# Round by Round: A Nanobody Against a Bacterial Hydrolase-Domain Protein

The target is a bacterial 3-keto-disaccharide hydrolase domain-containing protein.

Target sequence: MLRCLNDVINVRYALSGVVLCFAAFANAQETKPSESAESAPAVRPFIDDSAPGWRSLVEADFTKVNSADDTWTWVDGVLHCTGKPVSVMRTKEPMKNFELVVEWMHEKPAGNSGVFVWTTPESIEKLTEAGKPGLPAGVEVQILDHGFTEMMKARGQKTDWFGTNGDVFAVRVKMTPFPPLSPNGSRSFPRKHLANGHGQWNQYYIRAINGEVRLWVNGEEVSGGTAIEPSEGYLCLESEGSPIQFRKLRIRQLP

Starting nanobody: QVQLVETGGGLVQAGGSLRLSCATSGFINIAIYVGWYRQAPGKERELVASINKFGIINYADSVKGRFTISRDNAKNTISLEMNSLKPDDTAVYYCNIDNWDGDDDENWGQGTQVTVSS

Structure prediction before any mutation:
Amino acid sequence: MLRCLNDVINVRYALSGVVLCFAAFANAQETKPSESAESAPAVRPFIDDSAPGWRSLVEADFTKVNSADDTWTWVDGVLHCTGKPVSVMRTKEPMKNFELVVEWMHEKPAGNSGVFVWTTPESIEKLTEAGKPGLPAGVEVQILDHGFTEMMKARGQKTDWFGTNGDVFAVRVKMTPFPPLSPNGSRSFPRKHLANGHGQWNQYYIRAINGEVRLWVNGEEVSGGTAIEPSEGYLCLESEGSPIQFRKLRIRQLP
Amino acid sequence: QVQLVETGGGLVQAGGSLRLSCATSGFINIAIYVGWYRQAPGKERELVASINKFGIINYADSVKGRFTISRDNAKNTISLEMNSLKPDDTAVYYCNIDNWDGDDDENWGQGTQVTVSS
Repeated sequence: MLRCLNDVINVRYALSGVVLCFAAFANAQETKPSESAESAPAVRPFIDDSAPGWRSLVEADFTKVNSADDTWTWVDGVLHCTGKPVSVMRTKEPMKNFELVVEWMHEKPAGNSGVFVWTTPESIEKLTEAGKPGLPAGVEVQILDHGFTEMMKARGQKTDWFGTNGDVFAVRVKMTPFPPLSPNGSRSFPRKHLANGHGQWNQYYIRAINGEVRLWVNGEEVSGGTAIEPSEGYLCLESEGSPIQFRKLRIRQLP
Repeated sequence: QVQLVETGGGLVQAGGSLRLSCATSGFINIAIYVGWYRQAPGKERELVASINKFGIINYADSVKGRFTISRDNAKNTISLEMNSLKPDDTAVYYCNIDNWDGDDDENWGQGTQVTVSS
């Protein structure tokens, strides 16, 4: 059929470096595999988060730091964040070694949020004392929609200092980031850009073990860092300007 | 609801200097970018200089080496030192604060006029 011929033709001269070749299967819209290959129900997570030791993180596990009453809302297992004010929701207990699975979805283009690992209690105390918008010290696993890059380019801003969803970097703590690095060497950029755009769910799998943080995005490892000090502290979710949803927060703490 | 007040503009001869200042009710320490923009008659507003959240500075090619942006988080102010001014620098200058909200910030101050005579 015409689609088959088009796919064959595109494949046959794709090696010529013609950009259209791989744009032709930006999948989606036209190339519906036969009805049998529709977007099937979600494929099981790459990590078996039902094994012994895994548990859900629920509302009772968290407390707000400088948030408004409506910044964080739990509805049917989904955590909604307005993004305002700039603040965090932290676990009540600090953690050392753990694995975390979390799904997240930006509600708007160019959205921003993040997961802080090993957030220092001292920085939380300082934020609480100050009582105003701010973020704590820890390792940030960034959640930043790739549409932000185009928005900032349109404003004339440089965009080479961030890699969007999947950056891992230290905020006022020690870490040696995994390559590829941002130009100033401070961030671990994701090796591949695997996150879906706004309005779509993504999965992070984070391993925080013995001073090393590793990040998988939608089933593939892309970034991280080592030599992290301190390697203990709160786990936080970030409110930073844009609405985002979180779901299926599951954790396994390790010795 | 963020208020932005630019000051320091004026008339200056080519080769001269001016220092612009911006006072804001917004918290510049958490802004993704803080910056100066300018708009000449009949042209679109353009970025002149910015500082990001982590202290990385960006200048438009047309002003590199002549302009210096700085910020004072304690005073919540942003400054632009402009040296070796050229007639092409004539514009209304605006400061702005960009936040991580996914929308363009429609909140601009009145700006301050800079006029460079030949």

Every structure and every binding outcome described here comes from a computer model; none was measured in a laboratory.

## Round 1: I32W and D105R

Residues are numbered sequentially along each chain. Two substitutions arrive together. In the first binding loop (CDR1), the binder's I32 rests against the target's F148 and becomes tryptophan. In the third loop (CDR3), D105 has no steady contact with the target and becomes arginine.

The predicted affinity flag for the pair reads up, so both substitutions carry forward into the parent sequence.

In the new model, W32 spreads over the target's Q142, L144, F148, W161 and F162, and hydrogen-bonds to E240. R105 lies against M152 and R155, although its positive charge sits close to R155, which is also positive. The binder's K53 now touches W161 as well. A plausible reason for the gain is the larger aromatic surface of tryptophan among so many greasy neighbors, but the two changes were never tested apart.

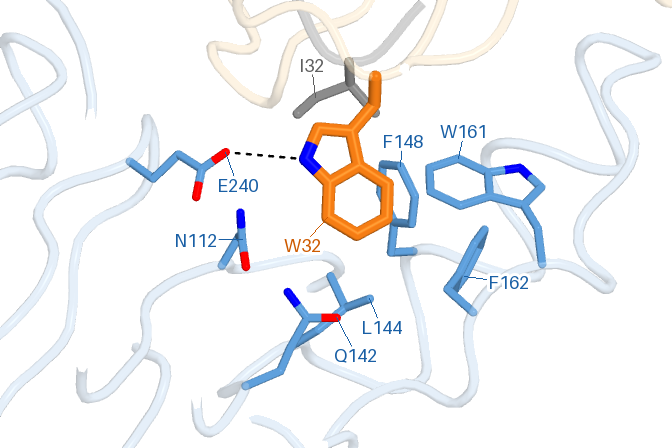
Close-up of I32W, with the old side chain in gray, the new one in orange and target residues including L144, F148, W161 and E240 in blue. These views use one predicted model apiece and draw its polar contacts as dashes; some don't hold up in repeat predictions, and the text doesn't count them.

## Round 2: Y33L

Next to W32 in CDR1, the binder's Y33 packs against the target's M152, Q157 and W161. It also hydrogen-bonds to W161 and to the backbone of K158. Here it becomes leucine.

With Y33L, the binder's grip on the target is predicted to be greatly loosened, and the parent sequence stays as it was.

The model finds no binding arrangement it can trust for this variant, so there are no new contacts to read. Leucine is greasy but has neither an aromatic ring nor a hydroxyl group, and losing those probably hurts.

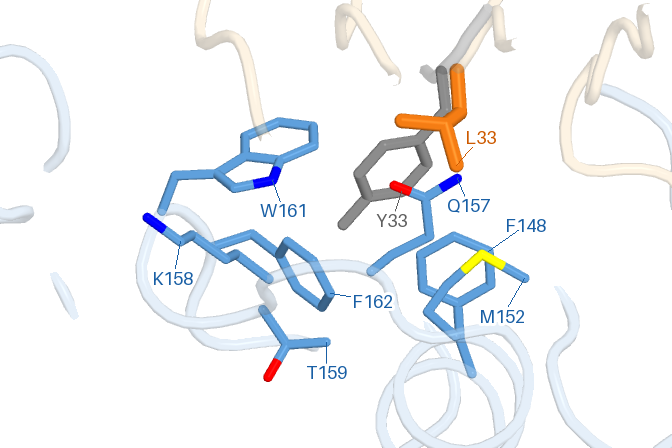
Close-up of Y33L laid onto the earlier design's pose, near the target's M152, Q157, K158 and W161.

## Round 3: N58E

N58 sits at the edge of the second binding loop (CDR2), where it rests on the target's K158. The substitution puts glutamate there, giving a negative charge to a residue beside a positive one.

In the predictions, the N58E variant trails the parent sequence, and it is set aside.

E58 still rests on K158, and elsewhere the binder's E106 gains a salt bridge with the target's R155. On paper, both look favorable. The contacts don't explain the weaker result, which is a useful reminder that matching charges on a list of neighbors doesn't guarantee a gain.

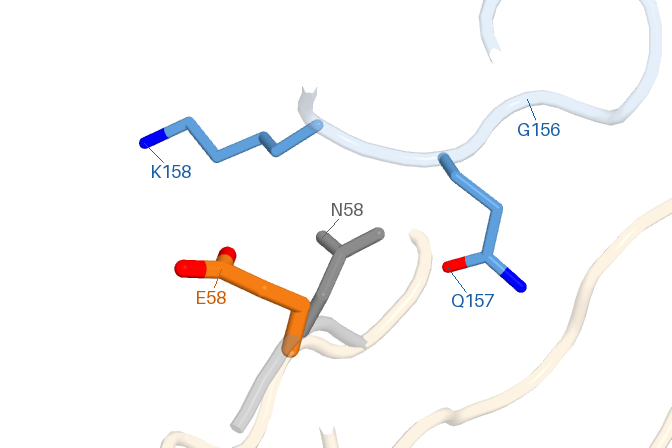
Close-up of N58E beside the target's G156, Q157 and K158.

## Round 4: Y33M

Position 33 comes up again, this time with methionine. The parent's Y33 still has the contacts described in round 2: packing on M152, Q157 and W161, plus hydrogen bonds to W161 and the K158 backbone.

The computed result for Y33M is much weaker binding to the target. The parent sequence is unchanged.

Again, no trustworthy pose emerges. Methionine is long, flexible and greasy, so it could fill some of the space, but like leucine it lacks the ring and the hydroxyl, which is the likely problem.

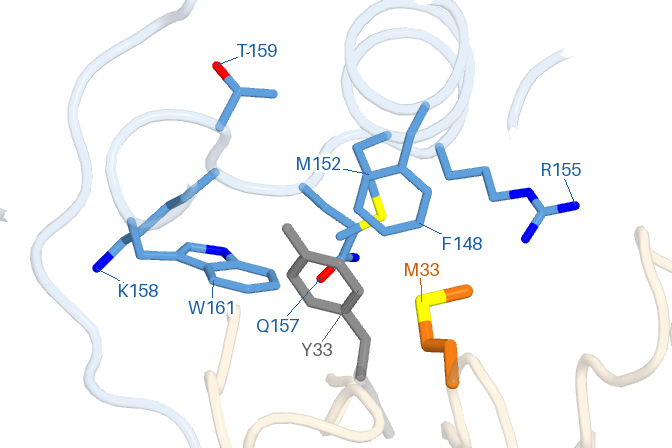
Close-up of Y33M near the target's M152, R155, Q157, K158 and W161.

## Round 5: Y33F and N52G

This round keeps the ring at position 33 but removes its hydroxyl, turning Y33 into phenylalanine. At the same time N52, a CDR2 residue that packs on the target's W161, becomes glycine and so loses its side chain.

Together, Y33F and N52G are predicted to weaken binding severely, and neither is kept.

The model offers no reliable pose. Phenylalanine can't make the hydrogen bonds that tyrosine's hydroxyl allows, and glycine has no side chain to lay against W161. Either loss could matter, and this round can't say which matters more.

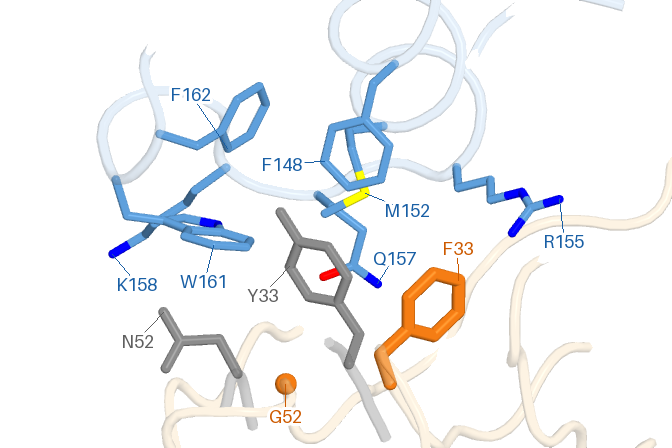
Close-up of Y33F and N52G near the target's M152, Q157, K158 and W161.

## Round 6: D103T

D103, in CDR3, makes only a glancing contact with the target's K84. Threonine replaces it, swapping a negative charge for a small neutral side chain.

For the D103T variant, the predicted affinity declines, and the parent sequence stands.

T103 has no steady contact with the target, and the binder's R105 loses its packing on M152. The simplest inference is that a negative charge near K84 helps a little even without close contact.

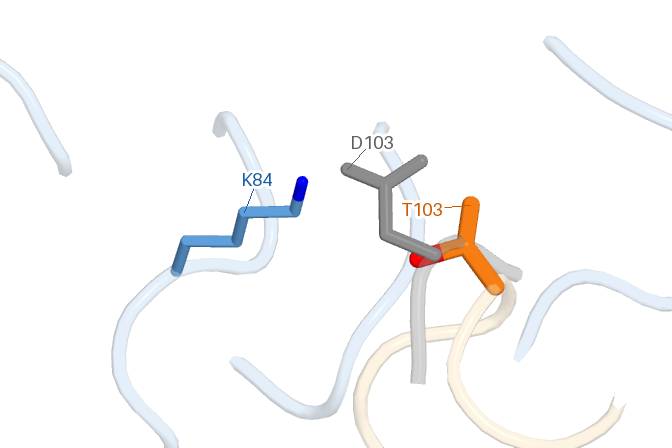
Close-up of D103T facing the target's K84.

## Round 7: I30T and S50R

In CDR1, I30 packs on the target's V86 and becomes threonine. In CDR2, S50 hydrogen-bonds to Q157 and becomes arginine, a much larger, charged residue.

The predicted affinity flag for this pair reads down, and steeply. Both substitutions are dropped.

No dependable pose is available. Threonine is more polar than isoleucine beside V86, and arginine may be too bulky where serine fits, but the round doesn't separate the two.

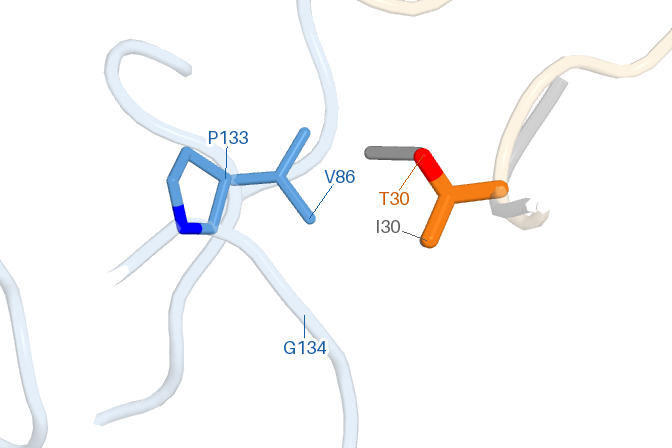
Close-up of I30T laid onto the earlier design's pose, near the target's V86, P133 and G134.

## Round 8: N52L, N96Y and W100T

Three positions change at once. N52 packs on the target's W161 and becomes leucine. N96, in CDR3, hydrogen-bonds to R155 and becomes tyrosine. W100, also in CDR3, packs on N112, F148, E240 and G241, hydrogen-bonds to E240, and becomes threonine.

This triple change is predicted to loosen the binder's hold on the target drastically, so the parent sequence remains in place.

Once more the model has no convincing pose. Trading a large aromatic residue for small threonine at position 100 gives up a lot of surface, which may contribute, but the blame can't be divided among the three.

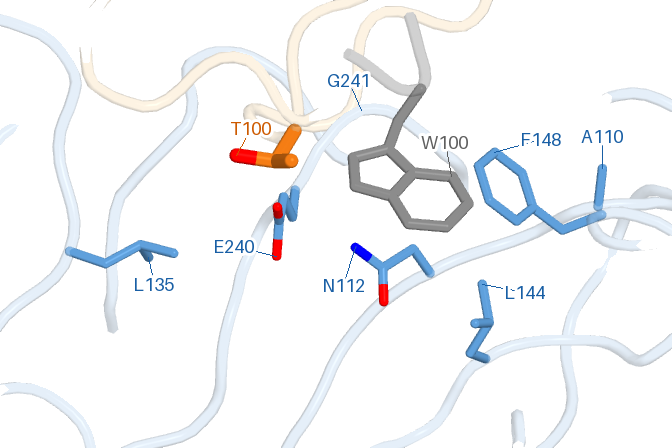
Close-up of W100T laid onto the earlier design's pose, near the target's N112, F148, E240 and G241.

## Round 9: D98L

D98 sits in CDR3, packing on the target's M152 and forming a salt bridge with R155. Leucine replaces it, which gives up the charge pairing entirely.

In the predictions, binding by the D98L variant surpasses that of the parent sequence, and L98 carries forward.

L98 packs on F148 and M151 instead. Around it, Y33 now touches R155 but loses its hydrogen bonds to W161 and the K158 backbone. Y37 gains a hydrogen bond to the backbone of R155, F54 reaches F169, and W32 lets go of Q142. Because this substitution was made alone, the gain belongs to it. Greasy leucine probably suits F148 and M151 better than a charged aspartate does.

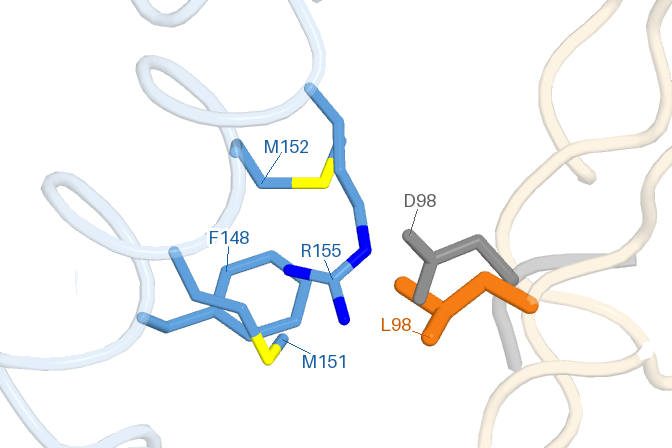
Close-up of D98L near the target's F148, M151, M152 and R155.

## Round 10: Y33D

In the new parent sequence, Y33 packs on the target's M152, R155 and Q157. Aspartate takes its place, bringing a negative charge close to the positive R155.

The computed result for Y33D is far weaker binding to the target, and tyrosine stays.

There is no trustworthy pose to inspect. Aspartate might have paired with R155, but it is small and has no ring to cover M152, and that loss probably outweighs any benefit from the charge.

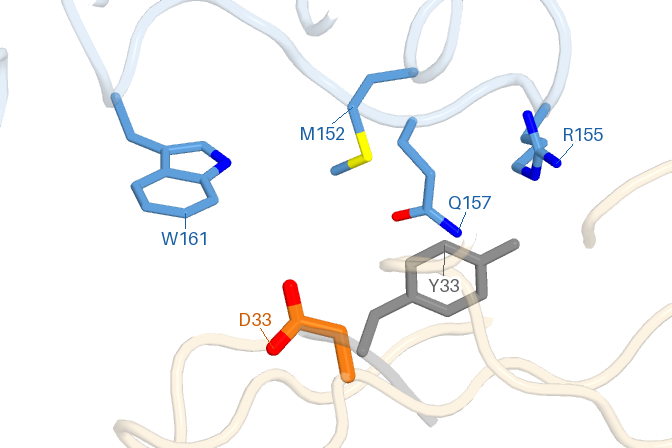
Close-up of Y33D laid onto the earlier design's pose, near the target's M152, R155, Q157 and W161.

## Round 11: N52Y, W100Y and D104T

N52 packs on the target's W161 and becomes tyrosine. W100 packs on N112, F148 and E240 and also becomes tyrosine. D104, in CDR3, has no steady contact with the target and becomes threonine.

The trio is predicted to improve binding, and all three enter the parent sequence.

Y52 packs on M152, Q157, K158 and W161, and hydrogen-bonds to Q157 and the K158 backbone. Y100 packs on N112, F148, M151 and G241, and hydrogen-bonds to the backbone of A110. T104 packs on M151, while its own backbone hydrogen-bonds to R155. Nearby, L47 gains contact with Q157, and F54 trades W161 for V171. Tyrosine's mix of ring and hydroxyl seems suited to such mixed surroundings, though the credit is shared among the three changes.

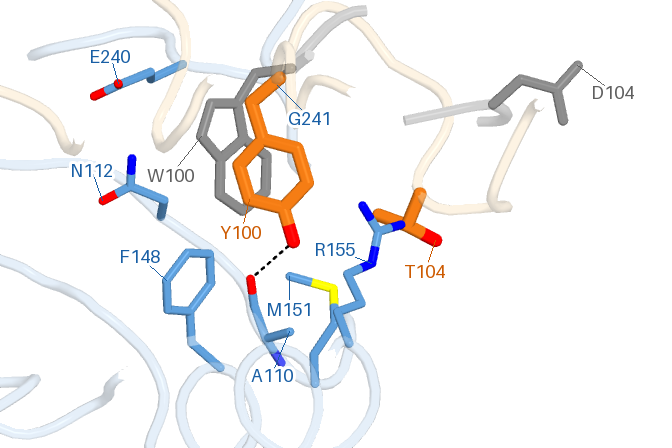
Close-up of W100Y and D104T near the target's A110, N112, F148, M151 and R155.

## Round 12: I30V, Y52M and Y100E

I30 packs on the target's V86 and P133 and becomes valine, a slightly smaller greasy residue. The two newly placed tyrosines, with the contacts just described, also change: Y52 to methionine and Y100 to glutamate.

For this variant the predicted affinity declines, and the parent sequence is kept.

V30 holds the same neighbors as I30. M52 still packs on M152, Q157 and W161, but loses K158 and both hydrogen bonds. E100 keeps only a backbone-to-backbone hydrogen bond with G241. T104 loses its contacts with M151 and R155, and E106 no longer packs on R155. The lost tyrosine contacts are the likelier cause, with no way to rank the two positions.

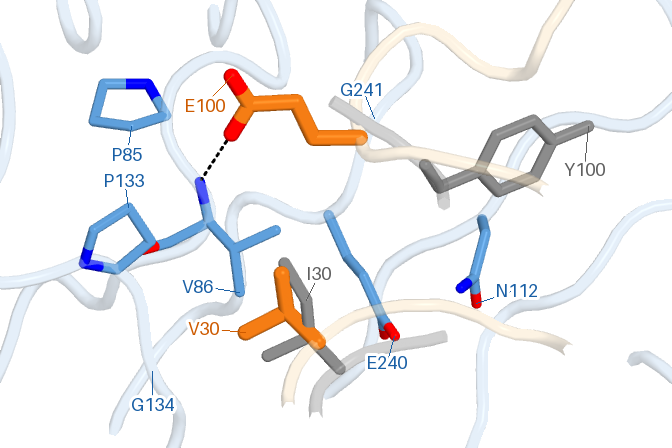
Close-up of Y100E and I30V near the target's V86, N112, P133, E240 and G241.

## Round 13: K53V

K53, in CDR2, packs on the target's W161 and forms a salt bridge with E240. Valine replaces it, keeping some greasy surface but no charge.

The predicted affinity flag for K53V reads sharply down, and lysine stays.

V53 only grazes W161, and the whole binding pose shifts. F27 loses K132 and P133, and I30 loses V86. Since this is a single substitution, the loss can be traced to it, and the missing positive charge opposite E240 is the probable reason.

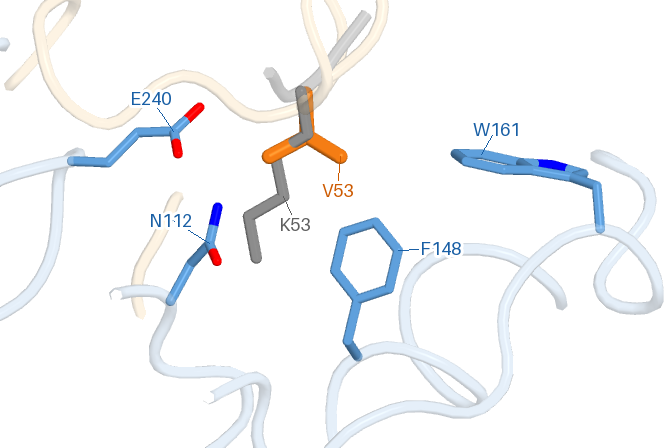
Close-up of K53V, with the old binder laid onto the new pose, near the target's F148, W161 and E240.

## Round 14: Y33V, L98G and Y100W

Y33 packs on the target's M152, R155 and Q157 and hydrogen-bonds to R155; it becomes valine. L98 packs on F148 and becomes glycine. Y100, with its contacts to A110, N112, F148, M151 and G241, becomes tryptophan.

With these three substitutions, the binder's grip is predicted to be loosened, and none is carried forward.

V33 just brushes Q157, G98 has no steady contact, and W100 makes only light contact with E240 and G241. W32 gains F162, but T104 loses M151 and R155, and E106 stops packing on R155. Much side-chain surface disappears at positions 33 and 98, a likely but shared cause.

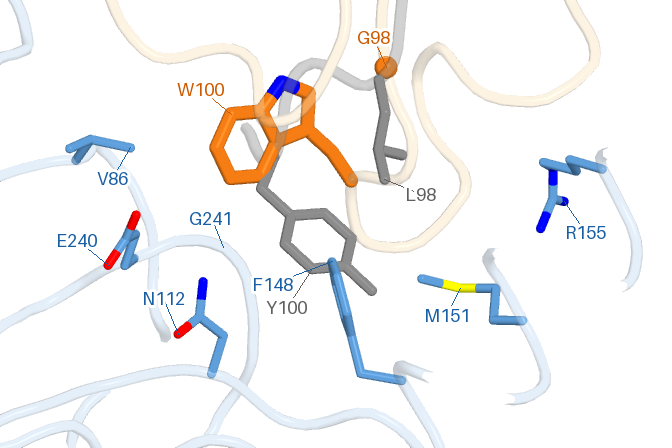
Close-up of Y100W and L98G near the target's N112, F148, M151, E240 and G241.

## The final design

The best design is the parent sequence set in round 11. It carries I32W, N52Y, D98L, W100Y, D104T and D105R, and is predicted to bind far more tightly than the starting nanobody.

Final nanobody: QVQLVETGGGLVQAGGSLRLSCATSGFINIAWYVGWYRQAPGKERELVASIYKFGIINYADSVKGRFTISRDNAKNTISLEMNSLKPDDTAVYYCNILNYDGDTRENWGQGTQVTVSS

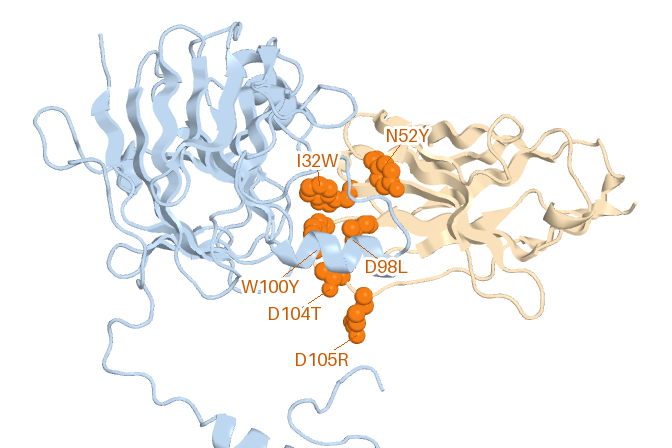
The whole final complex, with the target in pale blue, the binder in pale orange and the side chains that differ from the start as orange spheres.

## What this target wants from a binder

The predictions favor tyrosine at position 33 above all. Leucine, methionine and aspartate each fail badly there on their own, and phenylalanine and valine appear only in losing combinations. A ring with a hydroxyl is the safe choice beside M152, R155 and Q157.

Position 53 wants a positive charge to meet the target's E240, and the greasy valine tried there costs a great deal. Position 98 wants a greasy side chain against F148: leucine beats aspartate in a clean comparison, even at the price of a salt bridge.

Other preferences are less certain because the changes came in groups. Tryptophan at 32 covers a broad greasy patch around L144, F148 and W161. Tyrosines at 52 and 100 combine packing with hydrogen bonds, and every round that replaces either one loses. Position 30 looks best kept greasy, facing V86 and P133, and position 50 best kept small, near Q157. The roles of T104 and R105 remain open.

The predictions also advise against some tempting moves. Adding a negative charge at 58, beside K158, doesn't help, while removing the one at 103, near K84, does harm. Favorable-looking charge pairs deserve testing one at a time, and the aromatic and greasy contacts around F148, M152 and W161 deserve protecting first.